# Mutating a nanobody against a Fur family regulator

The target was a Fur family transcriptional regulator from Sphingobacterium.

Target sequence: MEHMRIALQEDIHRLLQDYCIEQQLQYSRKRHIILDQILLQKDWIDAVDLWISMKRTVSVSCIYQTLRLFVSAGIVEKKMKEDRTKLFRIAIKPD

Starting nanobody, numbered sequentially along the chain: EVQLVESGGGVVQPGGSLRLSCVASRIISSIKNMAWYRQTPGNQRDWLATILRSGRTYYADSVKGRFTVSRDNAKNTVYLQMNSLRPEDTALYYCRDTNRGYWGQGTLVTVSS

Predicted structure:
């Protein structure tokens, strides 16, 4: 269980790194920190709640831009509630 | 210019099986991290499975145990073996090169009783 979770987290970080290299994007500390935080979430979360969970150490704009990047990289999935609120979670689950 | 081509879709009865293929063109020198998605009308594309460069695989709960993703690097091809198909598996199935951001055009799978 713990071994599989560690392997998943390593794989997801590598996916983001590979995506950034291919897209000629910088793999920034802010992107790494945001990825770590969303990996801790057990359920769907909106960007504002993610921002609060990070103690607002990055801007909410940075979180939205980064979540869009994660969706494009296939790391995060999104859905929209009836009130148009966007929710996010890690797309790839451990076995 | 087409980078990914899915094939193998068709009409099957519930309980049936299909094998989808995704061939990457020679512009893609080698496939890296690849994934399968599906889409029903009026909905966004749903992630189904990922196969990494390492060969490690991950699956959505809805298909775990029924679908198997695999790769043949020599043929620049990824497969999705779909078993025990259900009517709710009816969708347009897409292959994605996650690193490069390419999507195929999709192959239609219809499971009808």
């Amino acid at each position: 269980m713990e071994h599989m979770r560690i392997a998943l987290q390593e794989d997801i970080h590598r996916l983001l790194q590979d995506y950034c290299i291919e897209q000629q994007l910088q793999y920034s500390r802010k992107r790494h920190i945001i990825l770590d935080q969303i990996l801790l979430q057990k359920d769907w979360i909106d960007a504002v709640d993610l921002w609060i969970s990070m103690k607002r150490t990055v801007s909410v704009s940075c979180i939205y831009q980064t979540l869009r990047l994660f969706v494009s990289a296939g790391i995060v999935e999104k859905k929209m509630k009836e009130d148009r609120t966007k929710l996010f979670r890690i797309a790839i689950k451990p076995d | 210019e087409v980078q990914l081509v899915e094939s193998g879709g068709g009409v099957v009865q519930p309980g049936g099986s299909l094998r989808l293929s995704c061939v990457a063109s020679r512009i893609i020198s080698s496939i890296k991290n690849m994934a399968w998605y599906r889409q029903t009308p009026g909905n966004q594309r749903d992630w189904l499975a990922t196969i990494l460069r390492s060969g490690r695989t991950y699956y959505a709960d809805s298909v775990k145990g029924r679908f198997t993703v695999s790769r043949d690097n020599a043929k620049n091809t990824v497969y999705l073996q779909m078993n025990s198909l259900r009517p709710e598996d009816t969708a347009l199935y897409y292959c994605r090169d996650t690193n490069r951001g390419y999507w195929g055009q999709g192959t239609l799978v219809t499971v009808s009783s």

All structures and binding changes here were computed, with a model judging predicted interfaces, and none was measured.

## Step 1: CDR2 positions 53 and 58

With R53→Q/Y58→F in the nanobody, predicted affinity decreased sharply. R53 had formed a salt bridge with target D18, while Y58 lay against target L8, D11 and I92 and hydrogen-bonded to D11. Glutamine lacks the charge and phenylalanine the hydroxyl. The variant could not be placed reliably, so its own contacts were unknown.

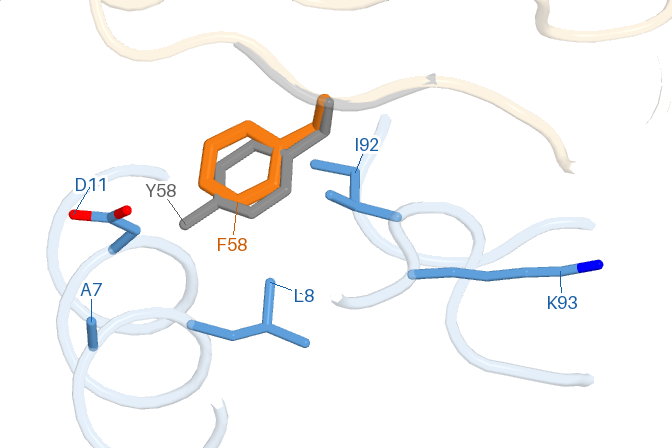
Y58→F laid onto the parent pose, with the old side chain gray, the new one orange and target residues, including L8, D11 and I92, blue. Only one of the repeated predictions is pictured each time, with dashes for its possible hydrogen bonds; a bond that most other predictions lack is treated as absent in the text.

## Step 2: Other rings in CDR2

The modelled interface deteriorated badly after R53→W/Y58→H, and no dependable pose emerged. Tryptophan cannot form a salt bridge with target D18. Histidine can donate a hydrogen bond, but it is shorter than tyrosine and may not have reached target D11.

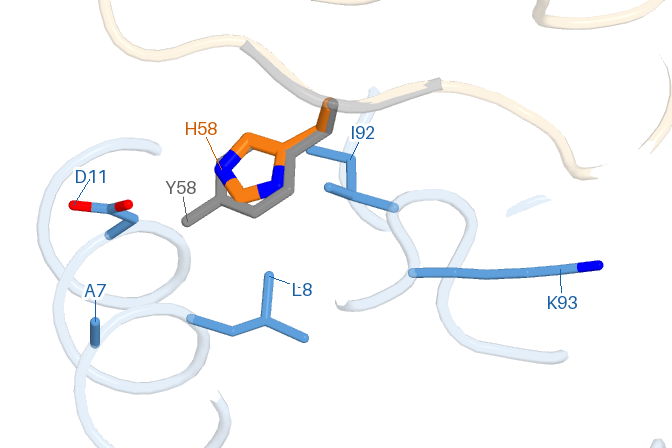
Y58→H overlaid on the parent pose, near target L8, D11 and I92.

## Step 3: Arginines in CDR2 and CDR3

R56→G/R100→S gave much lower predicted affinity. These arginines had leaned on target D11 and E22, respectively, and formed salt bridges with them. Removing both charges from an acidic surface plausibly explained the loss, although the uncertain pose left the blame unassigned.

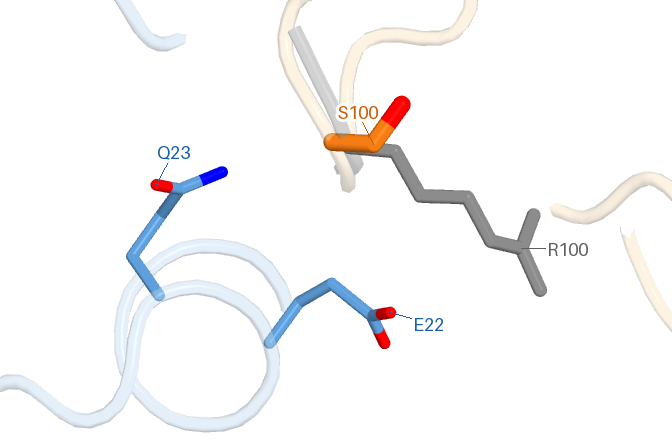
R100→S placed on the parent pose, beside target E22 and Q23.

## Step 4: Conservative mutations in CDR2

Predicted affinity fell steeply with R53→K/Y58→F, again without a trustworthy pose. Lysine preserved the positive charge that had faced target D18. Suspicion therefore fell on the missing Y58 hydroxyl, the donor to target D11, though that mutation was not tested alone.

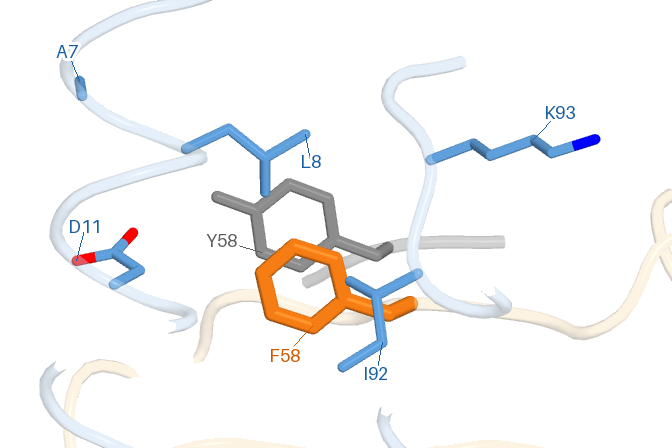
Y58→F with target L8, D11 and I92.

## Step 5: Positions 58 and 96

For Y58→T/R96→F, predicted affinity was far lower and the binding position unresolved. Threonine has a hydroxyl but little of tyrosine's reach. In CDR3, R96 had hydrogen-bonded to the backbone of target S72, which a phenylalanine side chain cannot do.

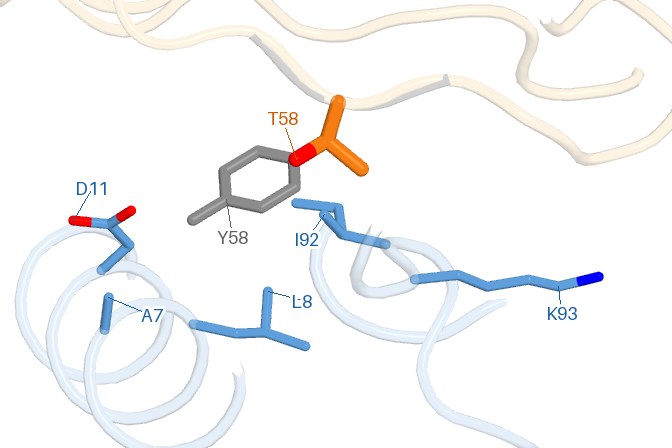
Y58→T superimposed on the parent pose, near target L8, D11 and I92.

## Step 6: CDR3 positions 98 and 100

T98→L/R100→S increased predicted affinity, and the variant became the parent sequence. T98 had only grazed the target, whereas L98 rested against target L15. S100 gave up arginine's packing and salt bridge with target E22, but its backbone hydrogen-bonded to target Q23.

Elsewhere, nanobody K32 lost its salt bridge to E22, and nanobody L52 its contact with L15. The new hydrophobic contact and backbone bond may have outweighed these losses.

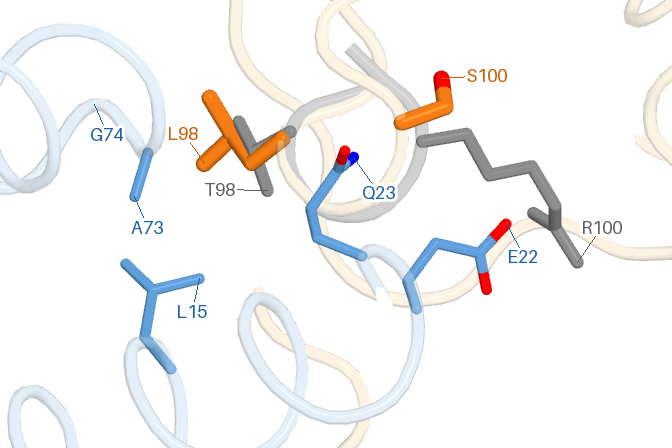
T98→L/R100→S with target L15, E22, Q23, A73 and G74.

## Step 7: Positions 53 and 100

R53→S/S100→R left predicted affinity essentially unchanged, and the parent sequence was kept. R53 had paired with target D18 but also sat near the like-charged target R14; S53 made no lasting contact. R100 recovered its packing and salt bridge with target E22, and the nanobody's K32 and L52 contacts returned. Gains and losses may have cancelled, and the D18 salt bridge was evidently not indispensable.

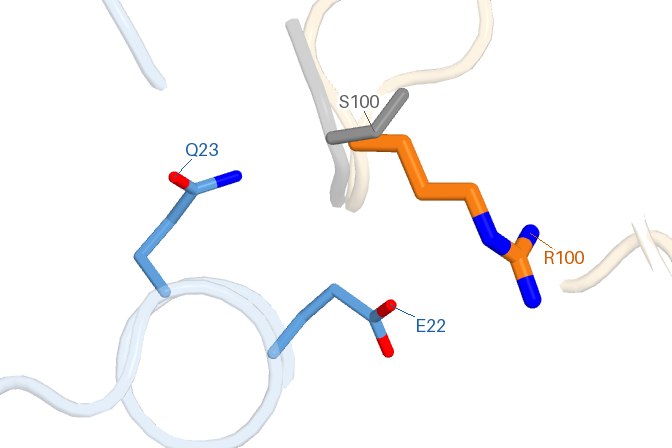
S100→R beside target E22 and Q23.

## Step 8: Positions 56 and 98

The modelled interface improved with R56→K/L98→Y, and both mutations joined the parent sequence. K56 kept the salt bridge to target D11, without arginine's packing. Y98 extended across target L15 and G74, where a broad ring may suit the space left by glycine's lack of a side chain.

Nanobody K32 and L52 regained target E22 and L15, respectively. In the framework, D61 met target D95, while W47 left target A91. Neither mutation could be credited alone.

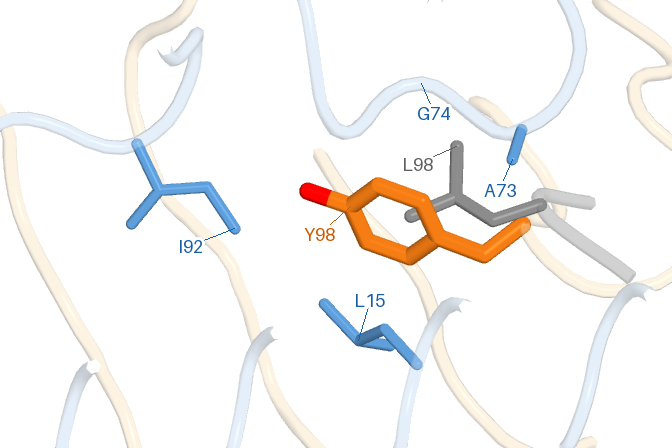
L98→Y with target L15, A73, G74 and I92.

## Step 9: Small side chains at 58 and 96

Y58→T/R96→A caused a large decrease in predicted affinity, with no reliable pose. As in step 5, the mutations removed the ring that had covered target L8 and I92 and the donor to the target S72 backbone. A small replacement for R96 worked no better than a bulky one in this pairing.

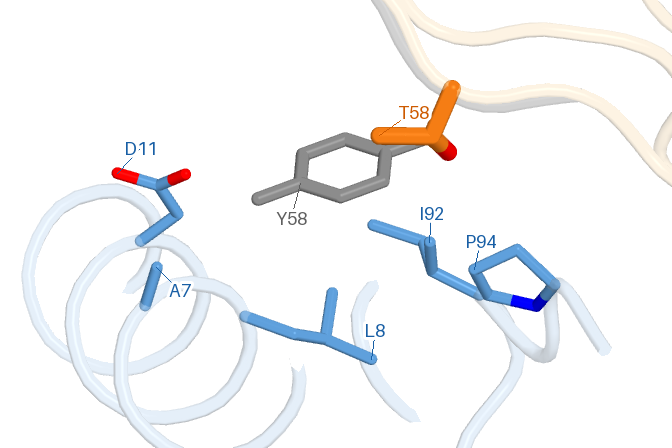
Y58→T laid over the parent pose, near target L8, D11 and I92.

## Step 10: Leucines at 58 and 99

Predicted affinity was much lower for Y58→L/N99→L. L58 still touched target I92, but lost L8 and D11. L99 lay against target D18 and E22, poor partners for a hydrophobic side chain, and lacked N99's backbone hydrogen bond to target Q23. Nanobody K32, Q44 and W47 also lost contacts with target E22, K78 and K93, respectively, suggesting a wider loosening.

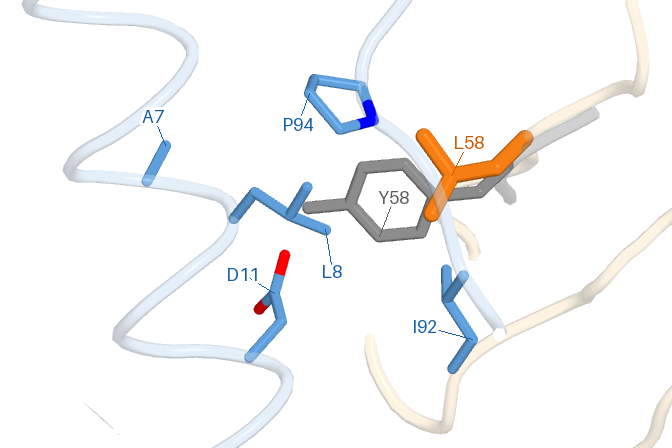
Y58→L with target L8, D11 and I92.

## Step 11: Positions 58 and 100

After Y58→F/S100→K, the modelled interface deteriorated severely and the pose became uncertain. S100 had by now been only skimming the target, and arginine had been tolerated at that position. This again pointed toward the lost hydrogen bond between nanobody Y58 and target D11, without proving it responsible.

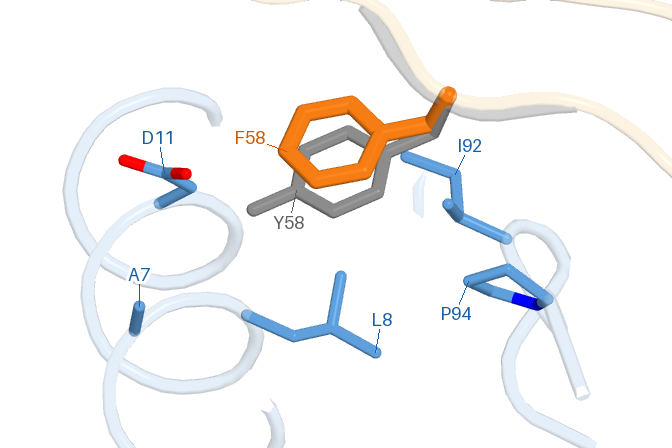
Y58→F overlaid on the parent pose, beside target L8, D11 and I92.

## Step 12: Positions 56 and 100

K56→R/S100→P decreased predicted affinity greatly. R56 maintained the salt bridge with target D11, and P100, like serine, made only glancing contact. However, neighbouring N99 lost its backbone hydrogen bond to target Q23. Proline restricts the backbone and may have distorted CDR3.

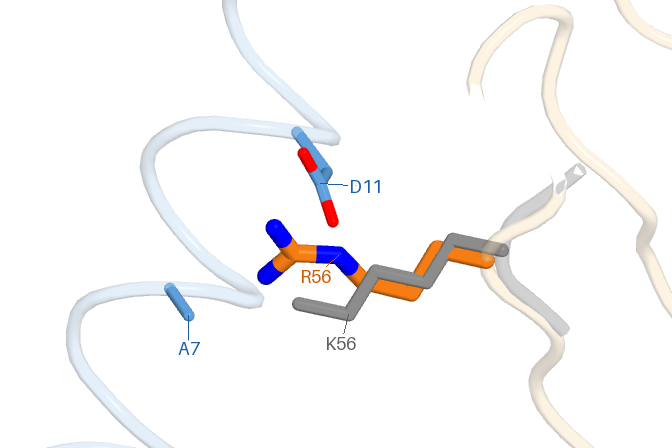
K56→R next to target A7 and D11.

## Step 13: Positions 53 and 98

With R53→K/Y98→L, predicted affinity was lower. K53 still paired with target D18, but L98 merely brushed target L15 and G74, which tyrosine had covered. Nanobody T50 gained contact with target I92, while nanobody D61 lost target D95. The result supported a role for the larger ring, although lysine could have contributed.

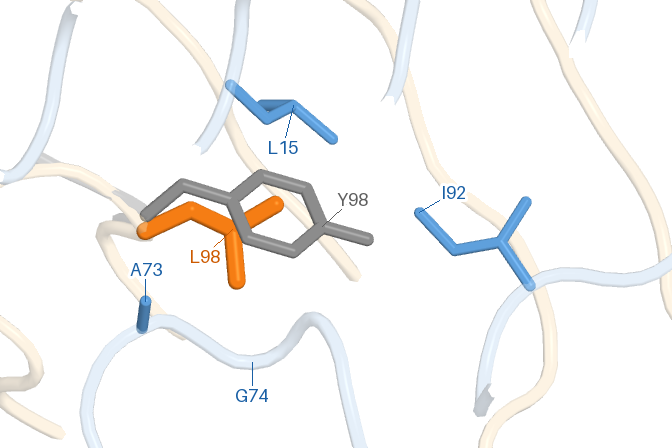
Y98→L with target L15, A73, G74 and I92.

## Step 14: Positions 33 and 58

N33→Y/Y58→Q brought a steep decrease in predicted affinity and no credible pose. In CDR1, N33 had nestled against target L15 and hydrogen-bonded to target D18, a spot that tyrosine may have overcrowded. Glutamine at 58 offered a donor but no ring to cover target L8 and I92.

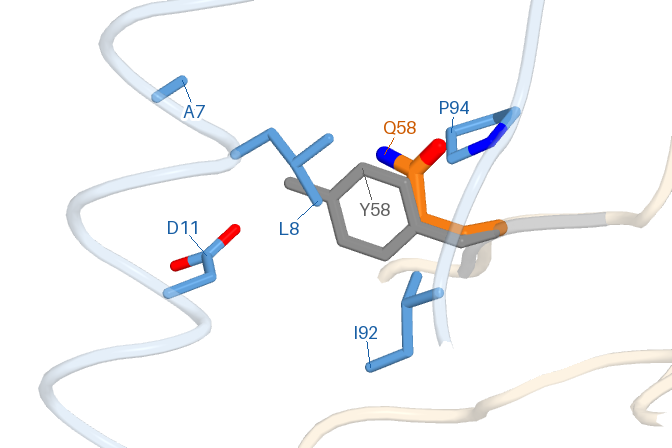
Y58→Q placed on the parent pose, near target L8, D11 and I92.

## Step 15: CDR2 positions 50 and 58

The modelled interface deteriorated drastically under T50→R/Y58→L, leaving the pose in doubt. T50 had been in faint contact with target I92, a hydrophobic neighbour ill-suited to a long, charged arginine. Leucine at 58 again removed the hydroxyl that had bonded to target D11.

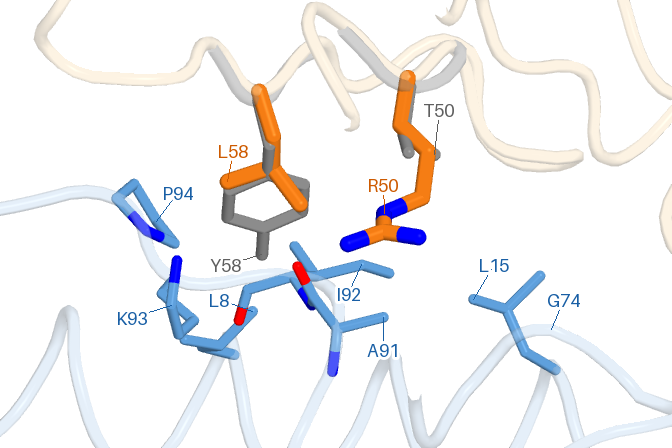
Y58→L/T50→R superimposed on the parent pose, with target L8, L15, A91 and I92.

## Step 16: CDR3 positions 98 and 99

Y98→F/N99→I had far lower predicted affinity and could not be positioned with confidence. Y98's contacts with target L15 and G74 gave no clear reason why its hydroxyl should matter. Isoleucine, branched near the backbone, may have disturbed position 99's hydrogen bond to target Q23, which leucine had also failed to keep.

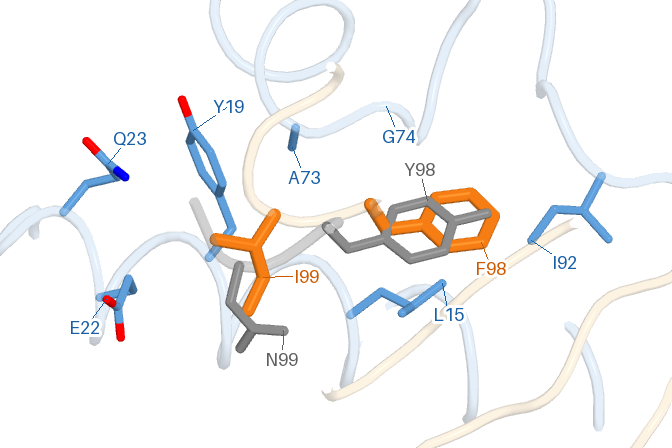
Y98→F/N99→I with target L15, E22, Q23 and G74.

## Step 17: Acidic residues at 33 and 59

Predicted affinity decreased heavily with N33→D/Y59→E. D33 kept contact with target L15 and gained a salt bridge to target R14, but the hydrogen bond to target D18 gave way to a close approach of like charges. Position 59 stayed marginal, near target P94.

Nanobody Y37 and W47 gained contacts with target G74 and A91, yet K32 and N99 lost their hold on target E22 and Q23. Repulsion from D18 may have shifted the interface.

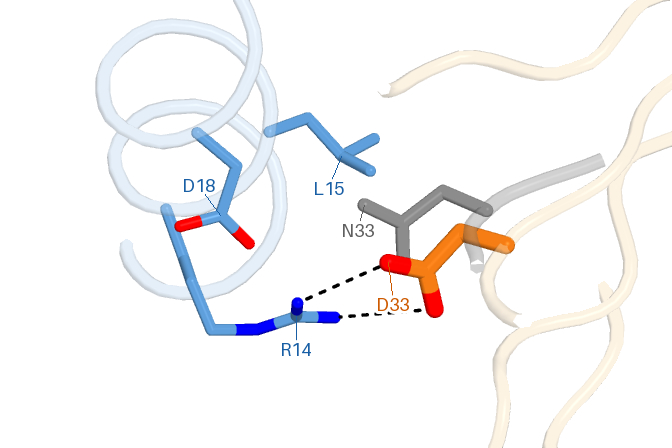
N33→D with target R14, L15 and D18.

## Step 18: CDR3 positions 98 and 101

For Y98→F/G101→L, predicted affinity was much lower. The nanobody adopted a different pose, with F98 against target D11, L15 and I92, and L101 against target D18. G101 had scarcely met the target, so replacing this small, flexible residue may have reshaped the loop. The new contacts could not be read as simple additions to the old interface.

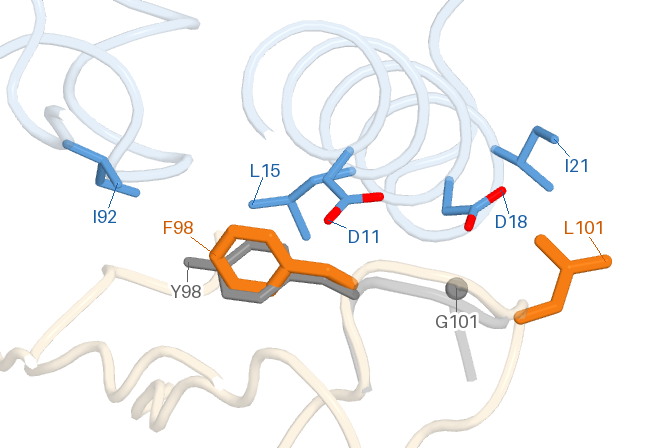
Y98→F/G101→L, with the old binder laid onto the new pose, near target D11, L15, D18 and I92.

## Step 19: Positions 52 and 96

L52→Q/R96→T sharply decreased predicted affinity, and no convincing pose was found. L52 had rested on target D11 and L15, where polar glutamine would be expected to provide poorer hydrophobic cover. Threonine was probably too short to replace R96's bond to the target S72 backbone.

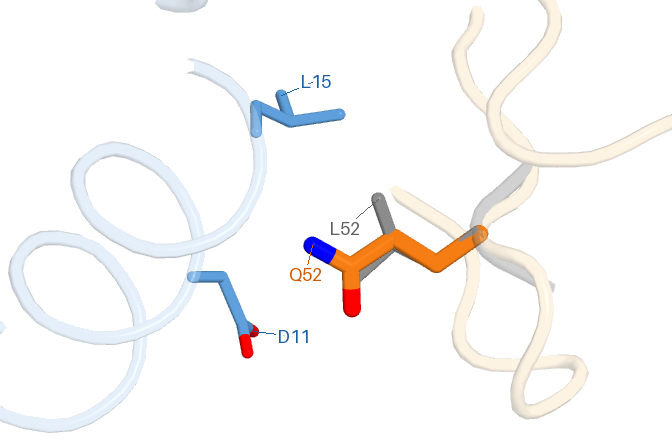
L52→Q overlaid on the parent pose, beside target D11 and L15.

## The final design and the target's preferences

The best design came from step 8 and carried R56→K/T98→Y/R100→S relative to the start. Its predicted affinity was far higher than the starting nanobody's, and its interface was modelled with confidence.

Final sequence: EVQLVESGGGVVQPGGSLRLSCVASRIISSIKNMAWYRQTPGNQRDWLATILRSGKTYYADSVKGRFTVSRDNAKNTVYLQMNSLRPEDTALYYCRDYNSGYWGQGTLVTVSS

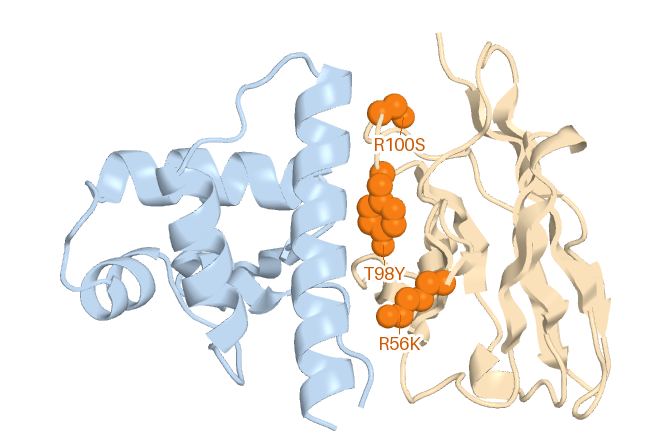
The whole final complex, with the target pale blue, the nanobody pale orange and side chains that differ from the start as orange spheres.

The predictions favored hydrophobic cover for target L15, supplied by nanobody L52 and Y98, with the tyrosine also reaching target G74. They favored tyrosine at 58, whose ring bridged target L8 and I92 while its hydroxyl bonded to D11. Every variant without Y58 had far lower predicted affinity, though each carried a second mutation.

The target's acidic helical residues were matched by positive side chains: nanobody K56 at D11, R53 at D18 and K32 at E22. Not every salt bridge was needed, since R100 was dropped and R53 could be traded for it. The models also favored keeping compact, neutral N33 beside target D18, along with the hydrogen bonds from R96 to the target S72 backbone and from the N99 backbone to target Q23. Framework residues Q44, W47 and D61 completed the interface at target K78 and I92 through D95.

With the caveat that all mutations came in pairs, the predictions favored avoiding acidic or bulky residues at nanobody position 33, arginine at 50, glutamine at 52, hydrophobic residues at 99, proline at 100 and leucine at 101.